# Reading a binder interface on a Drosophila lipid-recognition domain

The target is the MD-2-related lipid-recognition domain-containing protein from Drosophila.

Target sequence: MAATVKFTNAVCETKNKTWVTFDRCRLRAINRNKTVLNVDLNFLHPVHTADLNFRMQKKANGYKPWLGEYTVDFCALMRKSNHPVIKILIGVFKDFSTLNHTCPYVGKQILRDFYWDPTDLTVPLPSGEYAVLLTWIFDKKPQFVTKVYFTFHQDIFKD

Starting binder: LTLEEFEEELEEWLKEYLEAKERFRENPGDEEVREEYEEFEEEYEEFFEEYFEIFMEEIQEEQDE

Co-folded model of the target and the binder:
Amino acid sequence: MAATVKFTNAVCETKNKTWVTFDRCRLRAINRNKTVLNVDLNFLHPVHTADLNFRMQKKANGYKPWLGEYTVDFCALMRKSNHPVIKILIGVFKDFSTLNHTCPYVGKQILRDFYWDPTDLTVPLPSGEYAVLLTWIFDKKPQFVTKVYFTFHQDIFKD
Amino acid sequence: LTLEEFEEELEEWLKEYLEAKERFRENPGDEEVREEYEEFEEEYEEFFEEYFEIFMEEIQEEQDE
């Protein structure tokens, strides 16, 4: 099954500049079928625990919620990185990111030239336009939000 | 169903979907081919929703242990 993923927009927002600042949140086109995401952020205090709230939207008449809402303990996830299902999830980003070890996280964090390899998923998304909204919660408060927009297209006749 | 069992069923379903999609691309004027393809398209979102729910349930169960 052939699939292409193309990032179309990325938005990064700090909700608490005393804890998190962004230096970069940008897409860069490599070619017409591949766009990479670069995010540079700074944790101004050590992050020992973090909850990650996941929501997804699918474009129909406007972007509408799809797949429900989930909150996961990011630090527990990284401690159990050898579990087969968790390994799939972490494998999406770990080779592009300083988010590749157990907590805590201190100082500058980088996501470098990230692209989503569609073969990372056993079951591909249906073709469509999507947004993923991640809210990072630590120190008992939402601290920052990342929202990434992308198209997912499955077609055995396209490169 | 376990995640692994669901993935096997969906992989078989995906093969049938891709075959139907290919037949539709080759014969877009054939009503039976078009209807078969459209049925698979409607089912895909439902199957993915179920898959994702099972996937996330396993993630969350592991974190609670």

No laboratory assay stands behind any of this: every structure, and every effect on binding, is a model's prediction.

## Around the target's Phe157 and Trp66

Q: Does arginine in place of Glu22 hurt the binder's predicted binding?

A: No, predicted binding is essentially unchanged, so Glu22 stays. This residue sits late in the binder's first helix, and neither the glutamate nor the arginine makes a steady contact with the target. Swapping a negative charge for a positive one is a drastic change of chemistry, but it probably matters little where the side chain has no partner. Elsewhere, the binder's Glu62 loses a hydrogen bond to the target's His83, with no visible cost.

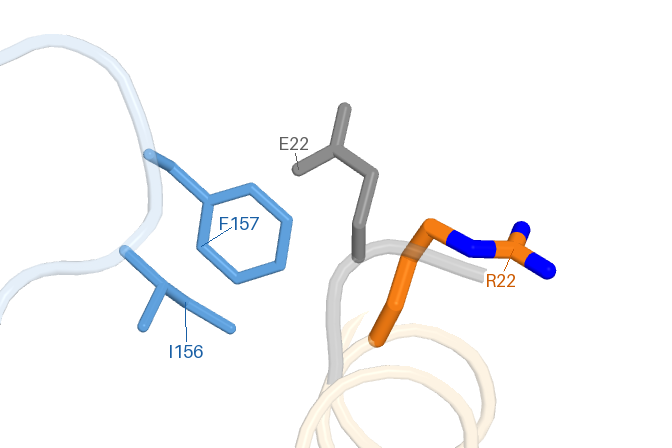
Arginine in place of the binder's Glu22, near the target's Ile156 and Phe157; the old side chain is gray, the new one orange and the target's residues blue. Dashes in these pictures mark polar contacts in a single prediction; a bond that most other predictions lack is treated as absent in the text.

Q: Can the variant with glutamine in place of Glu49 out-bind the best design so far, according to the model?

A: No, it ties, and Glu49 is kept. In the binder's second helix, Glu49 hydrogen-bonds to the target's Trp66 and lies against Trp66 and Leu67. Gln49 keeps only the contact with Leu67. Glutamine is nearly the same size as glutamate but carries no charge, so the tie suggests that neither the charge nor the Trp66 hydrogen bond counts for much here.

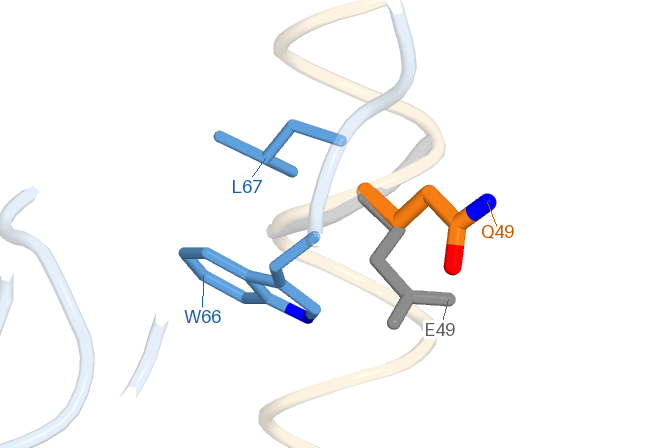
Glutamine in place of the binder's Glu49, beside the target's Trp66 and Leu67.

## From the target's Thr122 to the end of helix 2

Q: True or false: glutamine in place of Glu7, together with serine in place of Arg25, makes the design a weaker binder of the target in the model's view.

A: False; its predicted binding barely shifts, and neither substitution is carried forward. Both positions are in the first helix. Glu7 rests against the target's Thr122, and Gln7 does too, adding a hydrogen bond. Arg25 forms a salt bridge with the target's Asp155 and packs against Phe157, while the much smaller Ser25 reaches nothing steadily. The gain at one position may offset the loss at the other, but the two changes came together, so their effects can't be separated.

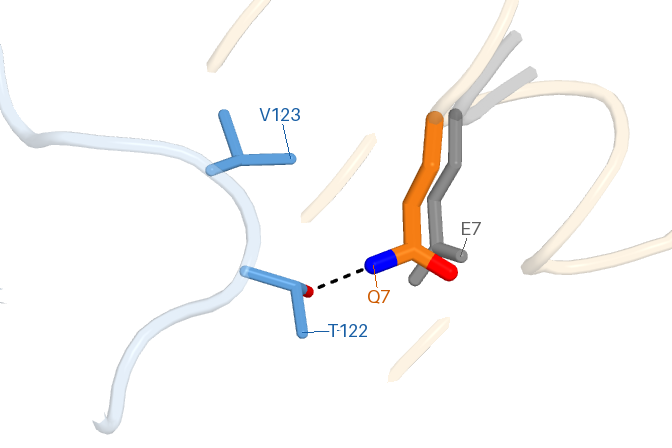
Glutamine in place of the binder's Glu7, near the target's Thr122 and Val123.

Q: Assume aspartate were introduced in place of Glu45. Is binding to the target predicted to drop?

A: No, it's predicted to stay level, and Glu45 remains. This second-helix residue forms a salt bridge with the target's Lys58 and also packs on Lys58 and Pro126. Asp45 keeps the salt bridge but loses the packing, as might be expected of a shorter side chain. The preserved charge pairing is a likely reason for the tie. Nearby, the binder's Leu18 picks up the target's Ile156, and Ile59 picks up Leu77.

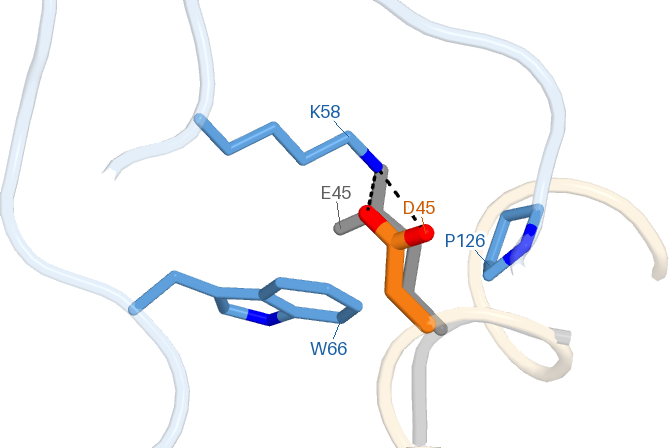
Aspartate in place of the binder's Glu45, with the target's Lys58, Trp66 and Pro126.

Q: Say what aspartate in place of Glu58 is predicted to do to the interaction with the target.

A: Nothing notable; the predicted interaction holds, and Glu58 stays in the design. Glu58, further along the second helix, packs on the target's Val85, and Asp58 does the same. The two side chains share a negative charge and differ little in size, which fits the small effect. The binder's Tyr17 and Leu18 both gain contact with the target's Ile156, though this brings no predicted benefit.

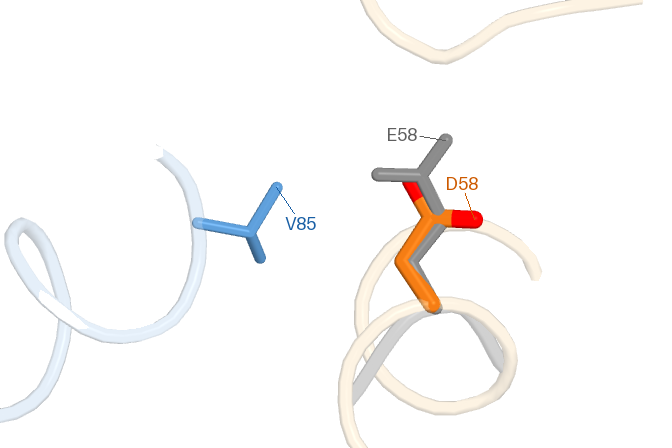
Aspartate in place of the binder's Glu58, next to the target's Val85.

Q: Should I prioritize leucine in place of Gln63 when choosing which binders to make?

A: Yes, prioritize it; predicted binding rises plainly, and Leu63 is carried forward. Near the end of the second helix, Gln63 packs on the target's Val72 and Asp73 and hydrogen-bonds to the backbone of Asp73. Leu63 gives up that hydrogen bond and packs on Val72, Ala76 and Leu77 instead. A greasy side chain probably suits this mostly nonpolar patch better than a polar one. The binder's Glu62 also shifts, losing its hydrogen bond to the target's His83 and packing on Lys80.

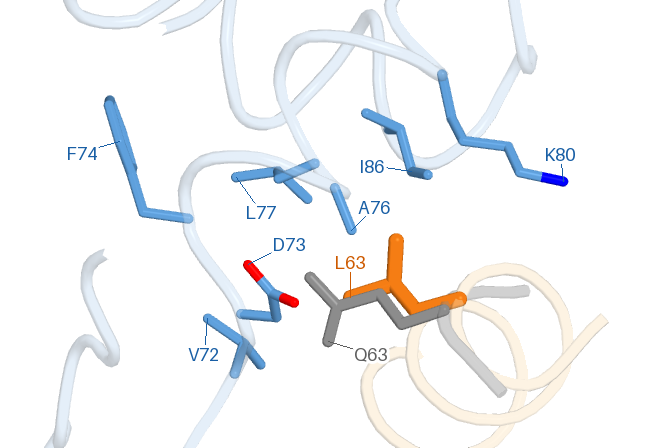
Leucine in place of the binder's Gln63, among the target's Val72, Asp73, Phe74, Ala76, Leu77, Lys80 and Ile86.

## The target's Val123 and the far end of helix 1

Q: Does tryptophan in place of Tyr51 hurt the binder's predicted binding?

A: No, predicted binding is essentially unchanged, so Tyr51 is retained. In the middle of the second helix, Tyr51 packs on the target's Val123. Trp51 covers Leu121 as well and hydrogen-bonds to Thr122. Against those gains, the binder's Glu45 loses its salt bridge with the target's Lys58, which may be why the larger aromatic brings no net advantage.

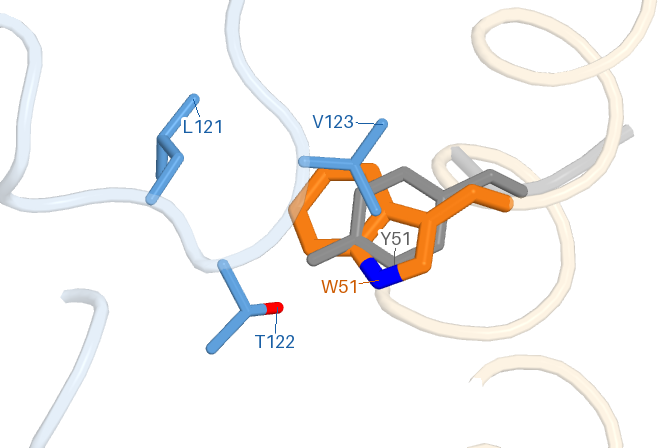
Tryptophan in place of the binder's Tyr51, facing the target's Leu121, Thr122 and Val123.

Q: Can the variant with serine in place of Glu22 out-bind the best design so far, by the model's estimate?

A: No, it ties, and Glu22 stays once more. In this round's parent, Glu22 makes only a marginal contact with the target's Phe157, and Ser22 makes none that lasts. Arginine at this position also left the prediction level, so charge and size both seem to matter little here.

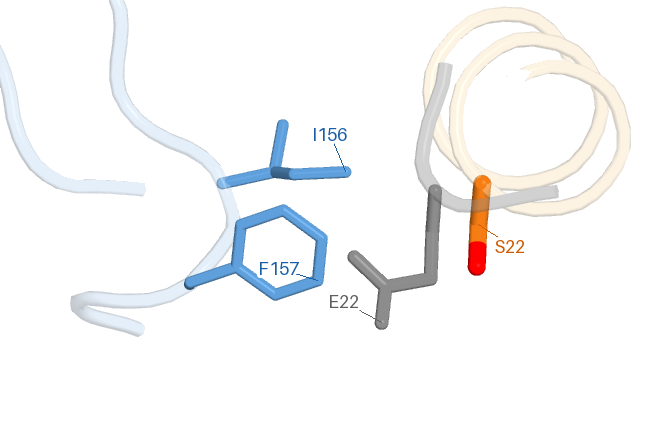
Serine in place of the binder's Glu22, near the target's Ile156 and Phe157.

## The target's Pro124, Pro126 and Val85

Q: True or false: leucine in place of Tyr44, together with methionine in place of Phe55, is predicted to make the design a weaker binder of the target.

A: False, it's predicted to become a plainly stronger binder, and both substitutions are carried forward. Tyr44 hydrogen-bonds to the target's Gln154 and to the backbone of Pro124, and packs on Pro126 and Gln154. Leu44 drops the hydrogen bonds and packs on Pro124 and Pro126. Phe55 packs on the target's Val85 and Ile88, whereas Met55 keeps only Val85. A nonpolar side chain beside two prolines is a reasonable match, but the changes arrived as a pair, so neither can claim the gain. The binder's Lys21 now hydrogen-bonds to Gln154.

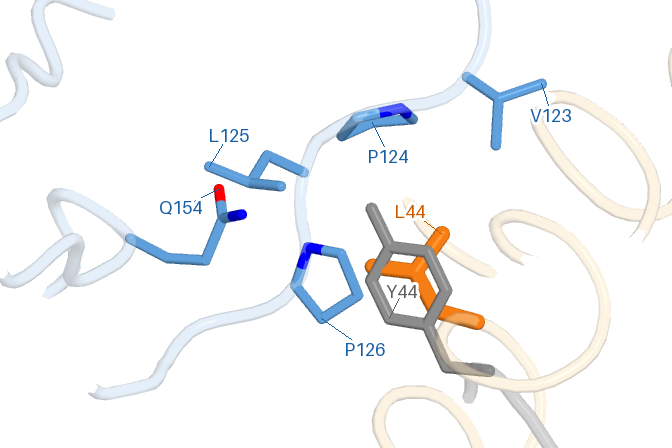
Leucine in place of the binder's Tyr44, with the target's Val123, Pro124, Leu125, Pro126 and Gln154.

Q: Assume tryptophan were introduced in place of Leu10. Is binding to the target predicted to drop?

A: Yes, it's predicted to drop, and Leu10 stays. Leu10, in the first helix, has only a slight contact with the target's Val123. Trp10 packs on both Val123 and Pro124, so its own contacts improve. Its neighbors do less well: the binder's Leu3 loses the target's Val85, Glu7 loses Thr122, and Lys21 loses its hydrogen bond to Gln154. The bulk of tryptophan may disturb the way the first helix settles.

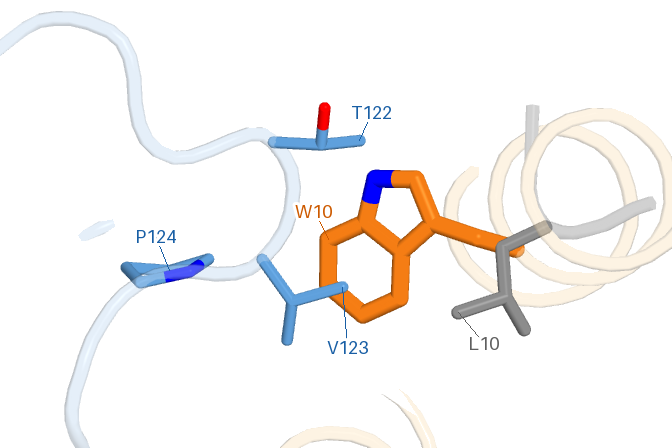
Tryptophan in place of the binder's Leu10, against the target's Thr122, Val123 and Pro124.

## The target's Trp66 and His83

Q: Say what glutamine in place of Glu49, now in the improved design, is predicted to do to the interaction with the target.

A: Nothing notable; the interaction is predicted to hold, and Glu49 is kept. As in the earlier round, the hydrogen bond to the target's Trp66 disappears, along with the packing there, and contact with Leu67 remains. The repeated tie, in a changed background, strengthens the inference that the charge at this position is dispensable.

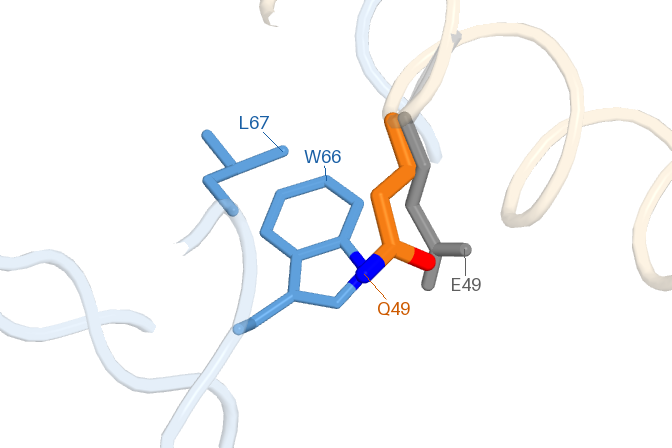
Glutamine in place of the binder's Glu49, beside the target's Trp66 and Leu67, in the later design.

Q: Should I prioritize aspartate in place of Glu58, again in the improved design, when choosing which binders to make?

A: No, deprioritize it; predicted binding falls, so Glu58 remains. Here Glu58 packs on the target's His83 and Val85, and Asp58 only grazes them. The shorter side chain probably reaches less well. The same substitution was neutral in the starting design, where contact with Val85 survived, so its cost seems to depend on the surrounding interface.

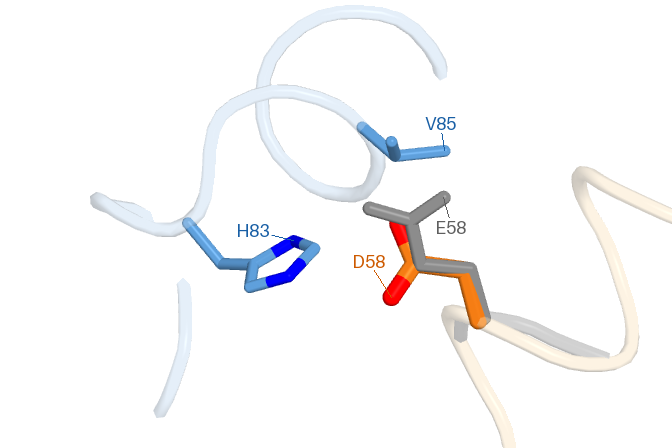
Aspartate in place of the binder's Glu58, with the target's His83 and Val85, in the later design.

## The proline loop and its surroundings

Q: Does phenylalanine in place of Leu18 hurt the binder's predicted binding?

A: No, it's predicted to help, plainly, and Phe18 is carried forward. Leu18, in the first helix, has no steady contact with the target in this round's parent. Phe18 packs on the target's Pro124, and a larger aromatic surface beside a proline is a plausible source of the gain. The binder's Arg25 also hydrogen-bonds to the backbone of Asp155, and Tyr51 now packs on Leu121.

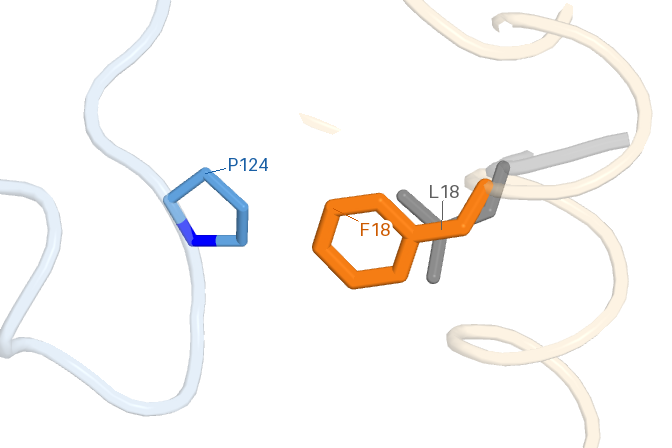
Phenylalanine in place of the binder's Leu18, against the target's Pro124.

Q: Can the variant with leucine in place of Phe48 out-bind the best design so far, in the model's estimate?

A: No, it's predicted to fall far short, and Phe48 stays. Phe48, in the second helix, touches seven target residues: Trp66, Leu67, Leu121, Val123, Pro124, Leu125 and Pro126. Leu48 gives up Leu67, Leu121 and Pro124. Both side chains are nonpolar, so the likely loss is of size and aromatic surface. The binder's Tyr51 also loses its packing on Leu121 and its hydrogen bond to the backbone of Thr122.

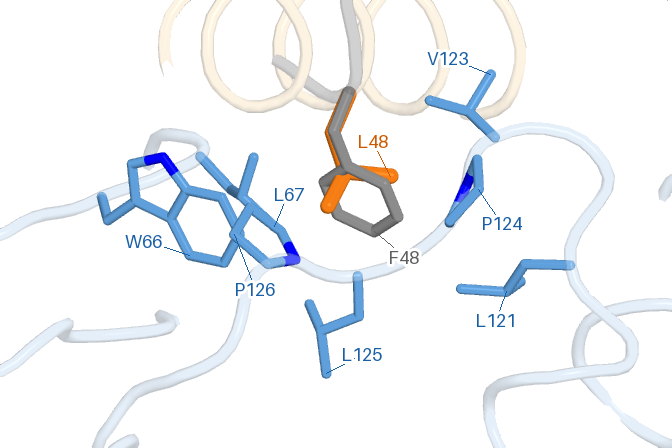
Leucine in place of the binder's Phe48, among the target's Trp66, Leu67, Leu121, Val123, Pro124, Leu125 and Pro126.

Q: True or false: histidine in place of Glu41 makes the design a weaker binder of the target, as predicted by the model.

A: True, it's predicted to become weaker, and Glu41 is retained. Near the start of the second helix, Glu41 only brushes the target's Pro126, Ser127 and Gln154, and His41 is just as marginal. Its own contacts therefore don't explain the drop. Around it, the binder's Tyr37 and Phe24 lose the target's Ile156, although Phe24 gains Phe157, and Arg25 loses its hydrogen bond to the backbone of Asp155.

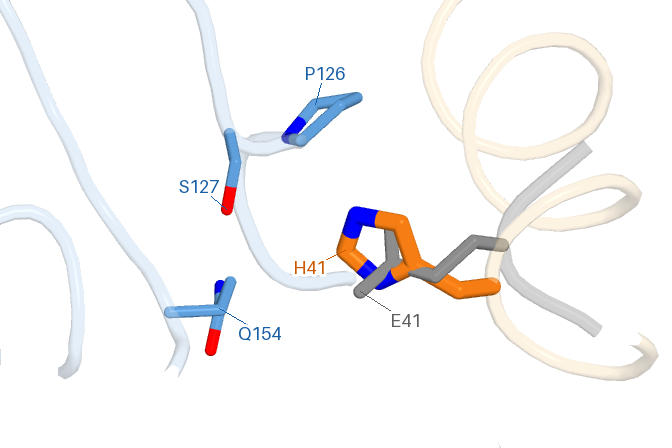
Histidine in place of the binder's Glu41, near the target's Pro126, Ser127 and Gln154.

Q: Assume tryptophan were introduced in place of Leu10 once more, now alongside Phe18. Is binding to the target predicted to drop?

A: Yes, it's predicted to drop, this time by a wide margin, and Leu10 stays. Trp10 again packs on the target's Val123 and Pro124, and adds a hydrogen bond to the backbone of Thr122. But the binder's Phe18 loses Pro124, Leu3 loses Val85, and Lys21 loses its hydrogen bond to Gln154. One reading is that the bulky Trp10 displaces neighbors that matter more.

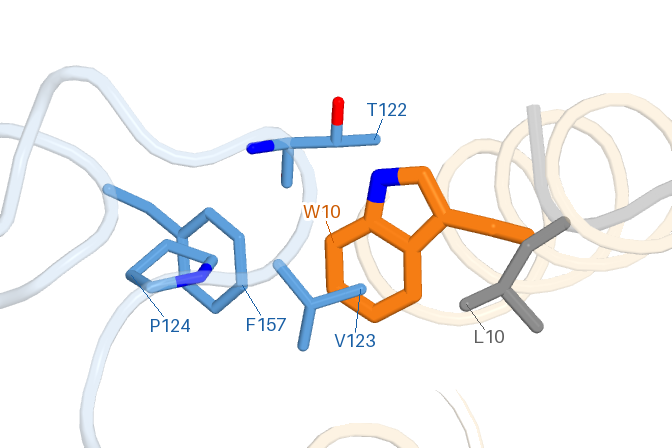
Tryptophan in place of the binder's Leu10, with the target's Thr122, Val123, Pro124 and Phe157, in the later design.

## The best design and what this target wants

The best design overall carries Phe18, Leu44, Met55 and Leu63, and is predicted to bind far better than the starting binder.

Final binder: LTLEEFEEELEEWLKEYFEAKERFRENPGDEEVREEYEEFEEELEEFFEEYFEIMMEEIQEELDE

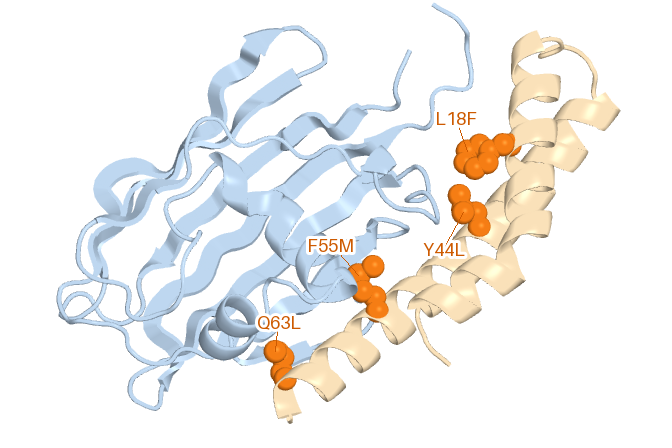
The whole final complex, with the target in pale blue, the binder in pale orange and the side chains that differ from the start as orange spheres.

The predictions favor nonpolar side chains where the second helix meets the target. Position 48 carries much of the interface and wants a phenylalanine to fill the pocket between the target's Trp66 and its proline loop; leucine is too small. Position 63 favors leucine over glutamine, near the target's Ala76 and Leu77. Leucine at 44 and methionine at 55 are favored as a pair, with their separate shares unknown.

On the first helix, position 18 favors phenylalanine against the target's Pro124. Position 10 should stay leucine: tryptophan gains contacts of its own but is predicted to weaken binding in both designs tried.

Among the charged positions, keep glutamate at 58, where aspartate is neutral at first and costly later, and at 41, where histidine is unfavorable for unclear reasons. Position 49 accepts glutamate or glutamine, and 22 tolerates very different side chains. Aspartate at 45, tryptophan at 51 and the paired changes at 7 and 25 look neutral, but each was tried only in an earlier design, and position 58 shows that such a verdict can change.

The broad lesson is to judge a substitution by what its neighbors keep as well as by what it touches itself.